Q: The target here is a STAS domain-containing protein from Nocardioides, and the binder is a nanobody of 118 residues. Numbering simply counts along each chain as shown, not by an antibody scheme.
Target sequence: MQERPLSSAYDPDTRTLAFSGTVDETSLDVFRADIAAAGTPVVIDLSDVDYFPSVAIAALIGATRSDDGSASSELLAAEGTVAQRVLRICGLPHRTS
Starting nanobody: QVQLVESGGGLVQPGGSLRLSCVASGFTLSNDILNWFRQAPGKEREFVAGVLFLENATYYADSVKGRFTVSRDDAKNTVYLQMNSLKPEDTGVYYCKRFNEGSETELWGQGTQVTVSS

Predicted complex (target, then binder):
Amino acid sequence: MQERPLSSAYDPDTRTLAFSGTVDETSLDVFRADIAAAGTPVVIDLSDVDYFPSVAIAALIGATRSDDGSASSELLAAEGTVAQRVLRICGLPHRTS
Amino acid sequence: QVQLVESGGGLVQPGGSLRLSCVASGFTLSNDILNWFRQAPGKEREFVAGVLFLENATYYADSVKGRFTVSRDDAKNTVYLQMNSLKPEDTGVYYCKRFNEGSETELWGQGTQVTVSS
């Protein structure tokens, strides 16, 4: 059984970009592109991500356009999920649900 | 024996600057995640800034973006936190924390006091 491929869905009512499946070296470019296309401000919901290594964190940081003091993206990860644990370990601020 | 030692804290007026150092000894920072946290009296510890060493990526809490900068000096096994435009709400004890992905262990420094007061 293969892991779920990375996919995303944008909800304009909540300005939320929700990812599901696997973020890895093969999907990093798609992950970055989907974030860039959503624009800012956006809530990036990682609750349904099955695999989220530290290279995905670096890609997330590089893709979010908030480094220069402009409008920032918000991170959301349901408590106890794979991505939430990685965000906590990295010290990256996020909301839980 | 491994440790992290913070230094560079002190008393400064609003609008001032400080540079904190976090020196690692007994190991070399490599596949590490190094964070700065701070804790004000009566509050919980909060994230300030971090660096992913392998990826060479830095990131910041919204409350400090544009004012604080993390940098590293690998020859000195040291991470710095440059704090500019300091505000009273930046007051607290600043800790550096290291997490190593390989060993899955955390290491905390003892903290350095930063006080921003007129």
């Amino acid at each position: 059984m293969q892991e779920r491929p990375l996919s995303s869905a944008y909800d304009p009512d909540t300005r939320t970009l929700a990812f599901s499946g696997t973020v890895d070296e093969t999907s990093l470019d798609v992950f970055r592109a989907d974030i860039a296309a959503a624009g800012t401000p956006v809530v990036i919901d990682l609750s349904d991500v099955d695999y989220f290594p530290s290279v995905a964190i670096a890609a997330l940081i590089g893709a979010t356009r908030s480094d220069d003091g402009s409008a920032s993206s918000e991170l959301l990860a349901a408590e106890g999920t794979v991505a939430q644990r990685v965000l906590r370990i990295c010290g990256l601020p996020h909301r839980t649900s | 024996q491994v440790q992290l030692v913070e230094s560079g804290g002190g008393l400064v007026q609003p609008g001032g600057s400080l540079r904190l150092s976090c020196v690692a000894s007994g190991f070399t920072l490599s596949n590490d995640i190094l964070n700065w946290f701070r804790q004000a009296p009566g509050k919980e510890r909060e994230f300030v800034a971090g660096v992913l060493f392998l990826e060479n990526a830095t990131y910041y809490a919204d409350s400090v973006k544009g004012r604080f900068t993390v940098s590293r000096d690998d020859a000195k096994n040291t991470v710095y936190l440059q704090m500019n435009s300091l505000k009273p709400e930046d007051t607290g004890v600043y800790y550096c924390k290291r997490f190593n992905e390989g060993s899955e262990t955390e290491l905390w420094g003892q903290g350095t006091q930063v006080t921003v007061s007129s």
How does this starting design sit on the target?

A: It covers a patch built from two target helices and the loops beside them. No binding was measured for anything discussed here; structures and outcomes alike are computed. In the model, CDR2 lies along the first helix: binder L52 rests against target I57 and A58, while binder E55 hydrogen-bonds to target S54. Binder Y59 reaches target I61, C90 and L92, and its side chain hydrogen-bonds to the backbone of C90. From CDR1, binder I33 touches C90 and binder N35 hydrogen-bonds to that residue's backbone. In CDR3, binder F99 sits against target I89 and binder E101 hydrogen-bonds to S54. The surface is largely greasy, with polar spots at S54 and R85.

Q: Start with CDR3. Good or bad for binding: F99W + E104D?

A: Good, by prediction: the variant ranks better and becomes the parent sequence. F99 touches only target I89, whereas W99 covers both I89 and C90. E104 has no lasting contact, but D104 forms a salt bridge with target R85. Nearby, unchanged E101 adds contacts with P53 and S54, including a hydrogen bond to the backbone of S54. A larger aromatic surface and a new charge pairing probably both suit this site, but the swaps came together, so their shares are unknown.

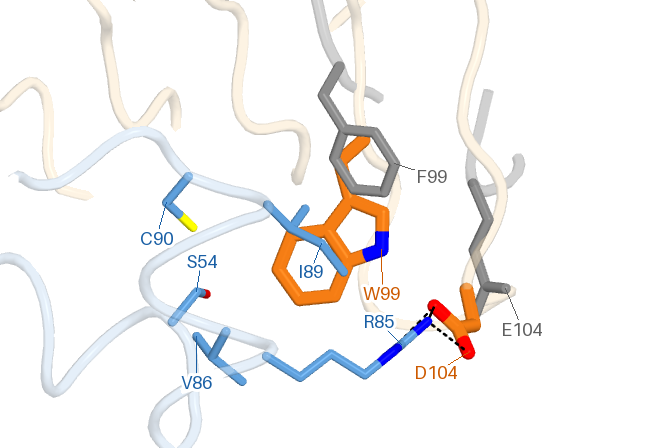
F99W and E104D on the binder, with the old side chains in gray, the new ones in orange, and target residues S54, R85, V86, I89 and C90 in blue. Throughout, dashed lines are the polar contacts of just the one model drawn; the text counts only contacts that most of the models share.

Q: Now CDR2. Had the designers chosen Y59V, would the binder have held onto the target more firmly?

A: No, less firmly, according to the prediction, so the parent sequence stays. Y59 touches target I61, C90 and L92 and hydrogen-bonds to the backbone of C90. V59 keeps I61 and L92 but loses C90 and that hydrogen bond. The neighbours shift too: binder L52 loses A58, and K97 loses its hydrogen bond to the backbone of I89. Valine is smaller and has no hydroxyl, which likely explains the direct losses.

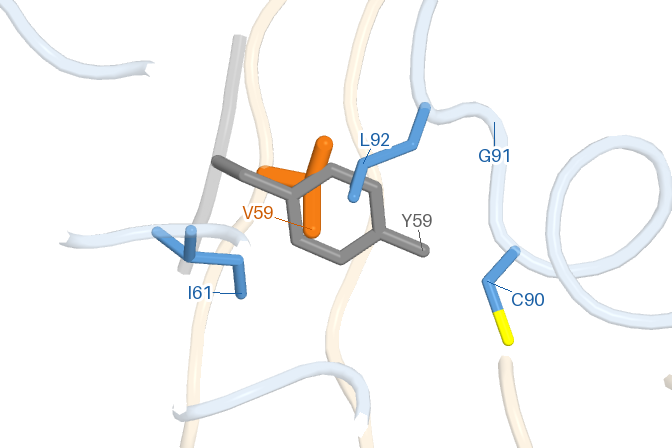
Y59V on the binder, shown with target residues I61, C90, G91 and L92.

Q: True or false: N35F + D104Y would cost the binder some of its binding to the target?

A: True, binding is predicted to be lost, and the parent sequence stays. At position 35 in CDR1, asparagine's hydrogen bond to the backbone of target C90 gives way to phenylalanine resting on C90 itself. At position 104, aspartate's salt bridge with target R85 disappears, and tyrosine only grazes Y51. An uncharged tyrosine can't replace that charge pairing, a likely part of the cost. The pair doesn't show whether F35 helps or hurts by itself.

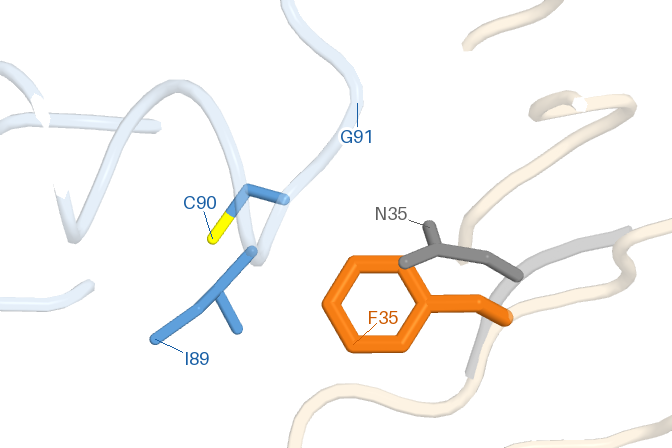
N35F on the binder, shown with target residues I89, C90 and G91.

Q: Evaluate how L52W + E55I, both in CDR2, affects this binder compared with the parent sequence.

A: It probably underperforms by a wide margin, so nothing carries forward. In the parent, L52 nestles against target I57, A58 and I61, and E55 lies against V55 and A58. With both swaps, the model no longer places the binder reliably, so there are no new contacts to interpret. Tryptophan is much bulkier than leucine, and isoleucine removes glutamate's charge and polarity next to S54. Either change could plausibly disturb the fit, but the prediction can't say which matters more.

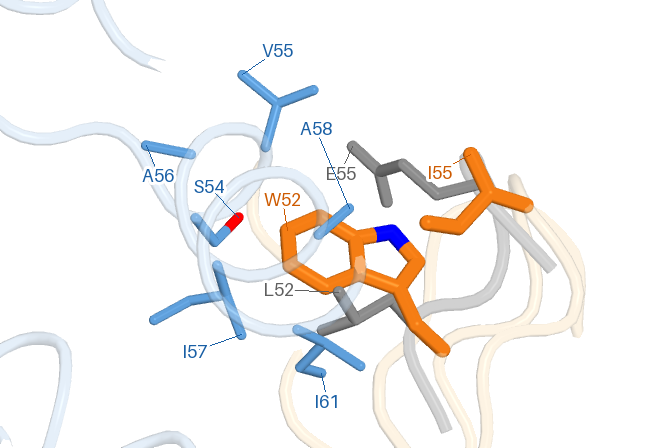
L52W and E55I on the binder, shown with target residues S54, V55, A56, I57, A58 and I61.

Q: Back to CDR1. Is the I33T + N35Y variant worse at binding than the parent sequence?

A: Yes, far worse as predicted, and the parent sequence is kept. I33 rests on target C90, and N35 hydrogen-bonds to the C90 backbone. Once both are swapped, no dependable placement emerges. Threonine is more polar than isoleucine, and tyrosine is much larger than asparagine, so a poorer fit around C90 is a reasonable inference. The two effects can't be separated here.

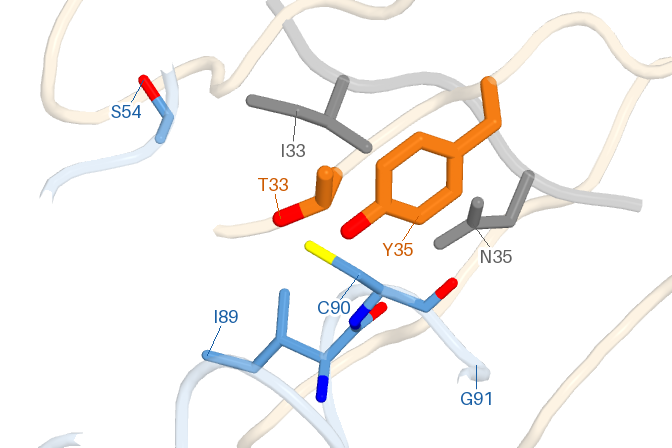
I33T and N35Y on the binder, shown with target residues S54, I89, C90 and G91.

Q: Good or bad for binding: E101R + E106L, both in CDR3?

A: Bad, and by a large predicted margin; the parent sequence stands. E101 is well engaged, touching target P53 and S54 and hydrogen-bonding to both the side chain and backbone of S54. E106 merely brushes I89. The double variant has no trustworthy pose. Since E101 has far more to lose, replacing its negative charge with a longer, positive arginine is the likelier problem, though E106L hasn't been tested separately.

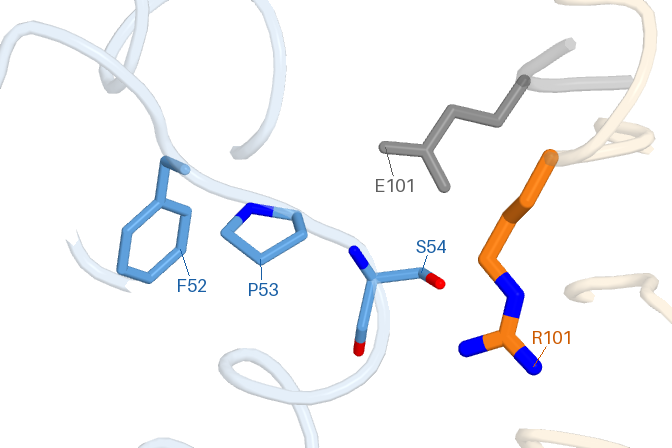
E101R on the binder, shown with target residues F52, P53 and S54.

Q: Had the designers chosen N35Y + D104K, would the binder have gripped the target more firmly?

A: No, much less firmly in the prediction, so the parent sequence doesn't change. N35 supplies a hydrogen bond to the backbone of target C90, and D104 a salt bridge to R85. The variant's position can't be modelled with confidence. Lysine puts a positive charge where the parent has a negative one facing positive R85, so repulsion is a plausible contributor. Tyrosine's extra bulk at 35 may add to it, and the pair leaves that open.

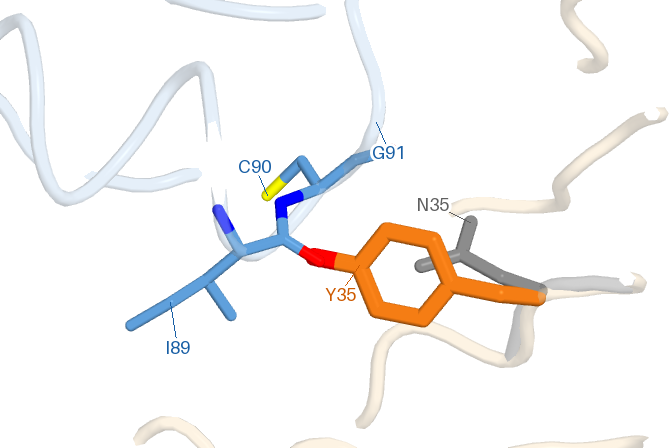
N35Y on the binder, laid onto the earlier design's pose, with target residues I89, C90 and G91.

Q: True or false: D104E + E106T would cost the binder some of its binding? The first swap keeps the charge.

A: True, a loss is predicted, and the parent sequence remains. Despite its matching charge, E104 doesn't hold the salt bridge that D104 makes with target R85. T106 has no lasting contact, but E106 was only skimming I89. Binder W99 also loses its contact with C90. Glutamate is longer than aspartate, so side-chain length probably matters for this pairing, though E106T may contribute.

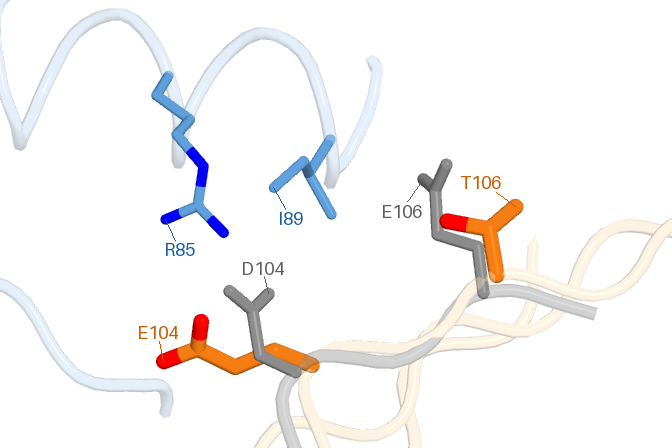
D104E and E106T on the binder, shown with target residues R85 and I89.

Q: Evaluate how Y59M affects the binder compared with the parent sequence.

A: It probably underperforms, and the parent sequence stays in place. Of Y59's contacts with target I61, C90 and L92, M59 keeps only I61, and the hydrogen bond to the backbone of C90 is gone. N35 now hydrogen-bonds to the backbone of I89 instead of C90, while W99 loses C90. Methionine is greasy and flexible but has neither an aromatic ring nor a hydroxyl, which likely explains why it is a poor stand-in.

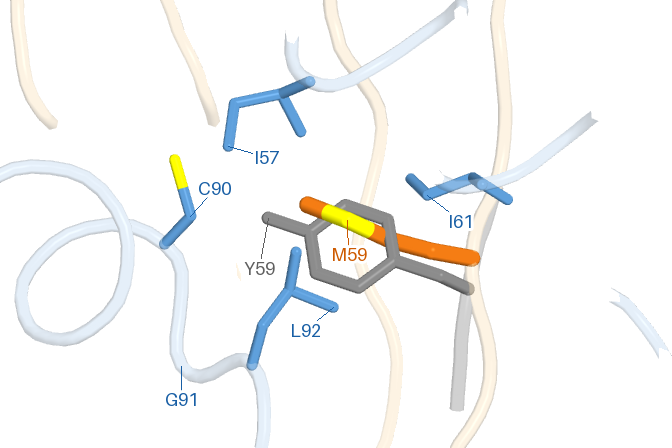
Y59M on the binder, shown with target residues I57, I61, C90, G91 and L92.

Q: Is the N35I variant worse at binding than the parent sequence? It gives up a polar side chain.

A: No, it's predicted to be better, and it becomes the new parent sequence. N35's hydrogen bond to the backbone of target C90 is lost, but I35 rests against C90, and binder W99 gains contact with V86. This is a single swap, so the gain belongs to it. The likely reason is that a greasy side chain suits this mostly nonpolar spot better than a polar one, even at the price of a hydrogen bond.

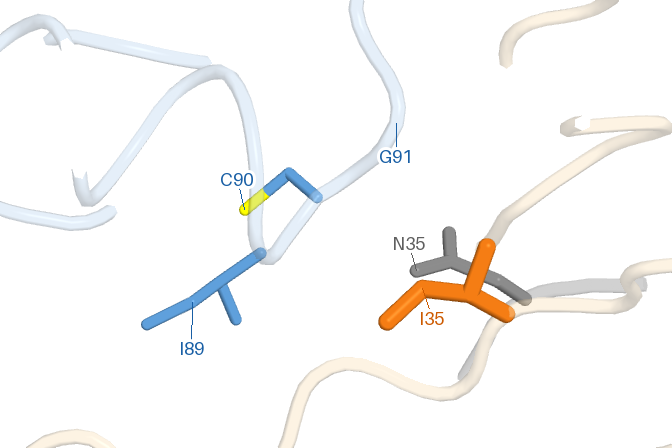
N35I on the binder, shown with target residues I89, C90 and G91.

Q: From that new parent, good or bad for binding: I35N + W99Y?

A: Bad, with a large predicted drop; the parent sequence is kept. N35 only skims target I89, C90 and G91, where I35 sat firmly on C90. Y99 holds on to I89 but loses the V86 and C90 contacts that W99 makes. Tyrosine's smaller ring probably covers less of the greasy surface. Restoring asparagine undoes a favorable swap, but how the damage divides between the two positions is unclear.

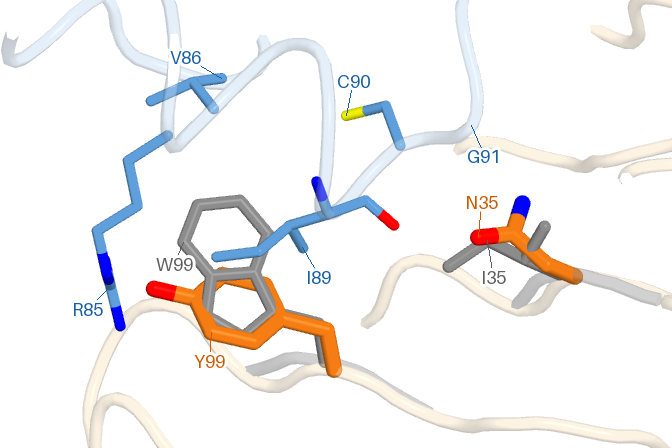
I35N and W99Y on the binder, shown with target residues R85, V86, I89, C90 and G91.

Q: Had the designers chosen I35P + L52F, would the binder have held on more firmly?

A: No, far less firmly by prediction, and the parent sequence stays. P35 has only slight contact with target I89 and C90. F52, by contrast, is well placed against S54, I57, I61 and C90, although it gives up A58. The visible loss is therefore mainly at 35, where proline's rigid ring may also constrain the chain. Still, the contacts don't clear F52 of blame, since the two swaps came together.

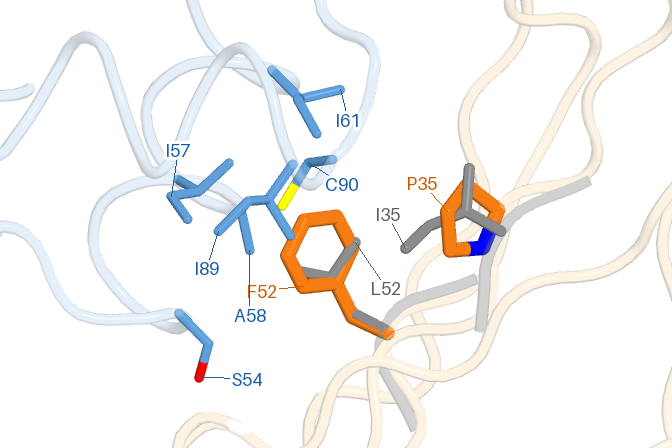
I35P and L52F on the binder, shown with target residues S54, I57, A58, I61, I89 and C90.

Q: True or false: L52K + K97H would cost the binder some of its binding?

A: True, and the predicted loss is large, so the parent sequence holds. L52 touches target S54, I57 and A58; K97, in CDR3, lies against I89 and hydrogen-bonds to its backbone. The variant yields no pose worth trusting. Placing lysine's charge against greasy I57 and A58 is probably unfavorable. What K97H adds to the damage can't be told.

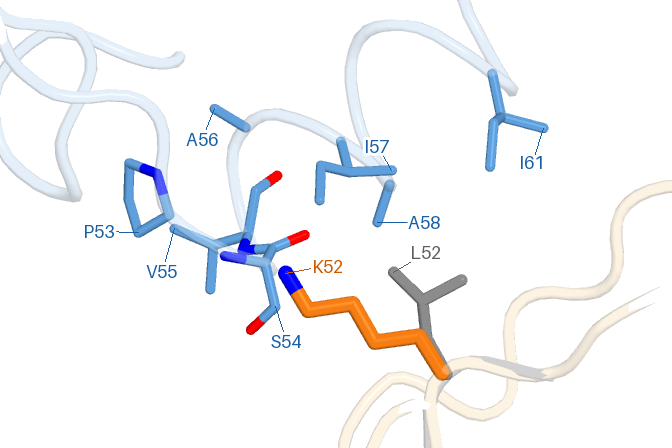
L52K on the binder, laid onto the earlier design's pose, with target residues P53, S54, V55, A56, I57, A58 and I61.

Q: Evaluate how W99V, on its own, affects the binder compared with the parent sequence.

A: It probably underperforms badly, and the parent sequence is unchanged. W99 spans target V86, I89 and C90; V99 reaches only I89. The loss spreads to E101, which drops its contact with P53 and its hydrogen bonds to S54, both side chain and backbone. With only one swap, the large predicted loss can be assigned to position 99. Valine is probably too small to fill tryptophan's place.

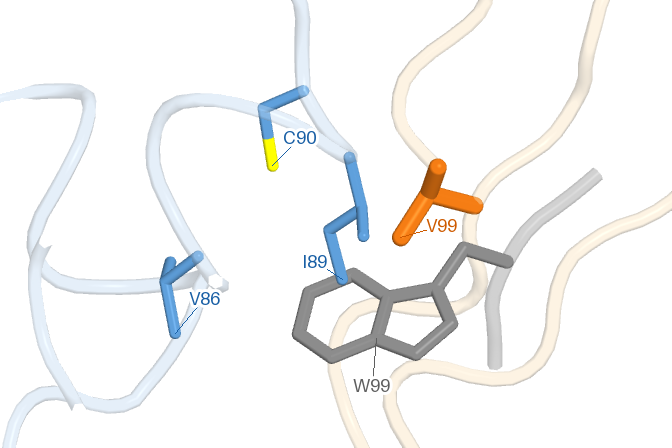
W99V on the binder, shown with target residues V86, I89 and C90.

Q: Y59M came up before I35 was in place. Is the Y59M variant still worse at binding than the parent sequence?

A: Yes, still worse in the prediction, so Y59 stays. M59 again keeps only target I61, losing C90, L92 and the hydrogen bond to the C90 backbone. This time other binder residues gain contacts: I33 with S54, F37 with G91, and F47 with L92. Those gains evidently don't make up for the missing tyrosine, whose ring and hydroxyl methionine lacks.

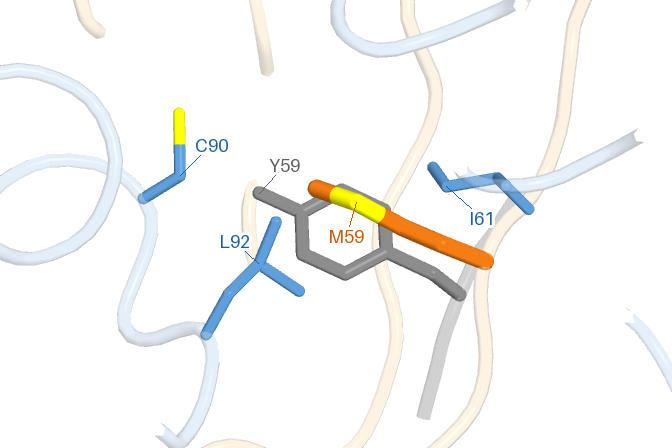
Y59M on the binder, shown with target residues I61, C90 and L92.

Q: Good or bad for binding: L29F + L52I?

A: Neither; the variant is predicted to bind about as well as the parent sequence, which is retained. Position 29, in CDR1, has no lasting target contact before or after. I52 keeps target I57 and A58 but loses S54, and binder E55 loses a hydrogen bond to the backbone of V55. Isoleucine is close to leucine in size and greasiness, which probably explains the tolerance. Small opposing effects of the two swaps can't be excluded.

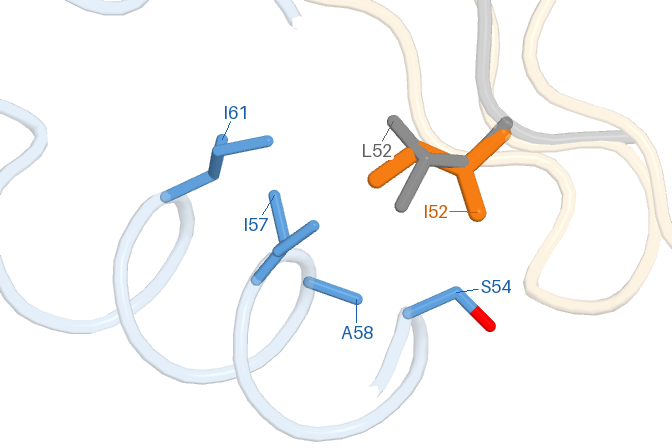
L52I on the binder, shown with target residues S54, I57, A58 and I61.

Q: Had the designers chosen L54A + A57V in CDR2, would the binder have held onto the target more firmly?

A: Yes, more firmly, the prediction says, and this variant becomes the parent sequence. Position 54 has no lasting target contact with either leucine or alanine. Position 57 had none as alanine, but V57 now rests against target I61. That added greasy contact is the likeliest source of the gain, though a contribution from L54A can't be ruled out without testing each swap separately.

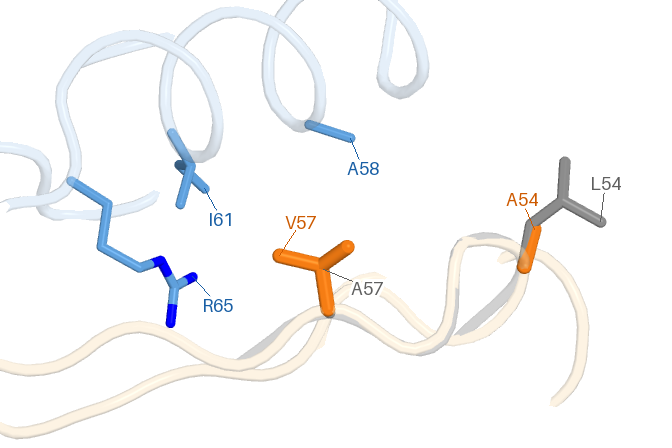
L54A and A57V on the binder, shown with target residues A58, I61 and R65.

Q: True or false: Y59F would cost the binder some of its binding? It keeps the aromatic ring.

A: True, binding is predicted to drop, and the parent sequence stays. F59 still touches target I61 and L92 but loses contact with C90 and the hydrogen bond to its backbone. Phenylalanine differs from tyrosine only in lacking the hydroxyl, so this single swap suggests that the hydroxyl itself matters here: the ring alone isn't enough.

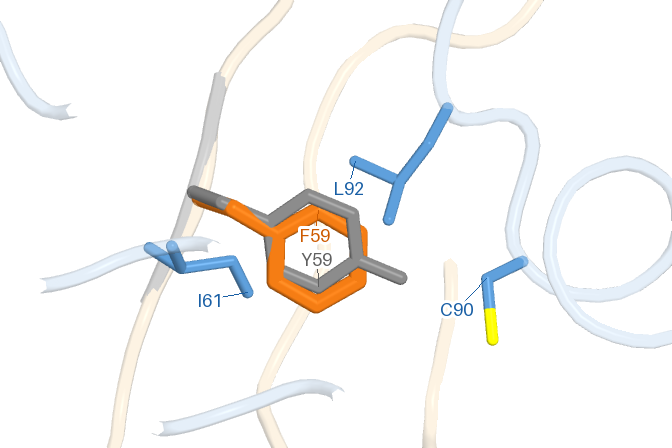
Y59F on the binder, shown with target residues I61, C90 and L92.

Q: Evaluate how I33R + Y59L affects the binder compared with the parent sequence.

A: It probably underperforms severely, so the parent sequence stays. I33 rests on target C90, and Y59 joins I61, C90 and L92 with a hydrogen bond to the C90 backbone. After the swaps, the model finds no convincing placement. Arginine brings charge and length to a greasy contact, and leucine lacks tyrosine's hydroxyl. Both are plausible causes, but they can't be ranked.

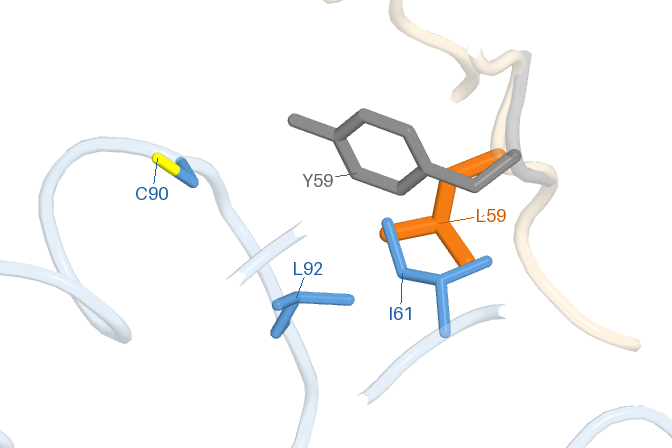
Y59L on the binder, laid onto the earlier design's pose, with target residues I61, C90 and L92.

Q: Which sequence is best overall, then?

A: It is the parent sequence that includes F99W, E104D, N35I, L54A and A57V. It is predicted to bind far better than the starting design, with a confidently modelled interface.
Final nanobody: QVQLVESGGGLVQPGGSLRLSCVASGFTLSNDILIWFRQAPGKEREFVAGVLFAENVTYYADSVKGRFTVSRDDAKNTVYLQMNSLKPEDTGVYYCKRWNEGSDTELWGQGTQVTVSS

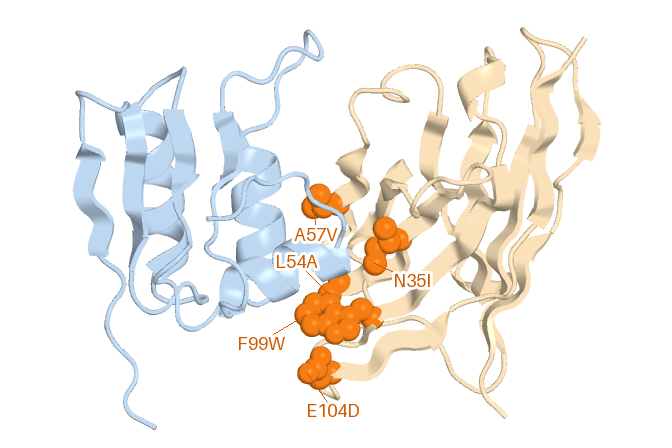
The whole final complex, with the target in pale blue, the binder in pale orange, and the side chains that differ from the start as orange spheres.

Q: What does this target want from a binder?

A: The predictions favor a greasy core with a few well-placed polar groups. Binder position 59 has the clearest lesson: keep tyrosine, because valine, methionine and phenylalanine each lose out alone. Position 99 favors tryptophan across target V86, I89 and C90; valine alone is far worse. Position 35 favors isoleucine over asparagine against C90, while tyrosine and proline appear only in failing pairs.

Other lessons are less certain because swaps came together. Position 52 seems to want a mid-sized greasy side chain: isoleucine is tolerated, while variants with tryptophan, phenylalanine or lysine do far worse. Position 33 probably wants to stay greasy, and V57 probably helps by touching I61. Aspartate at 104 looks best for pairing with target R85, since variants with glutamate, tyrosine or lysine there all fall behind. Glutamates at 55 and 101 are worth keeping for their hydrogen bonds to S54, and K97 for its hold on I89.

The things to avoid are charge against the greasy surface, positive charge facing R85, and shrinking the side chains at 59 or 99. Counting hydrogen bonds alone also misleads: losing one at 35 accompanies a predicted gain, while losing the one at 59 accompanies a predicted loss.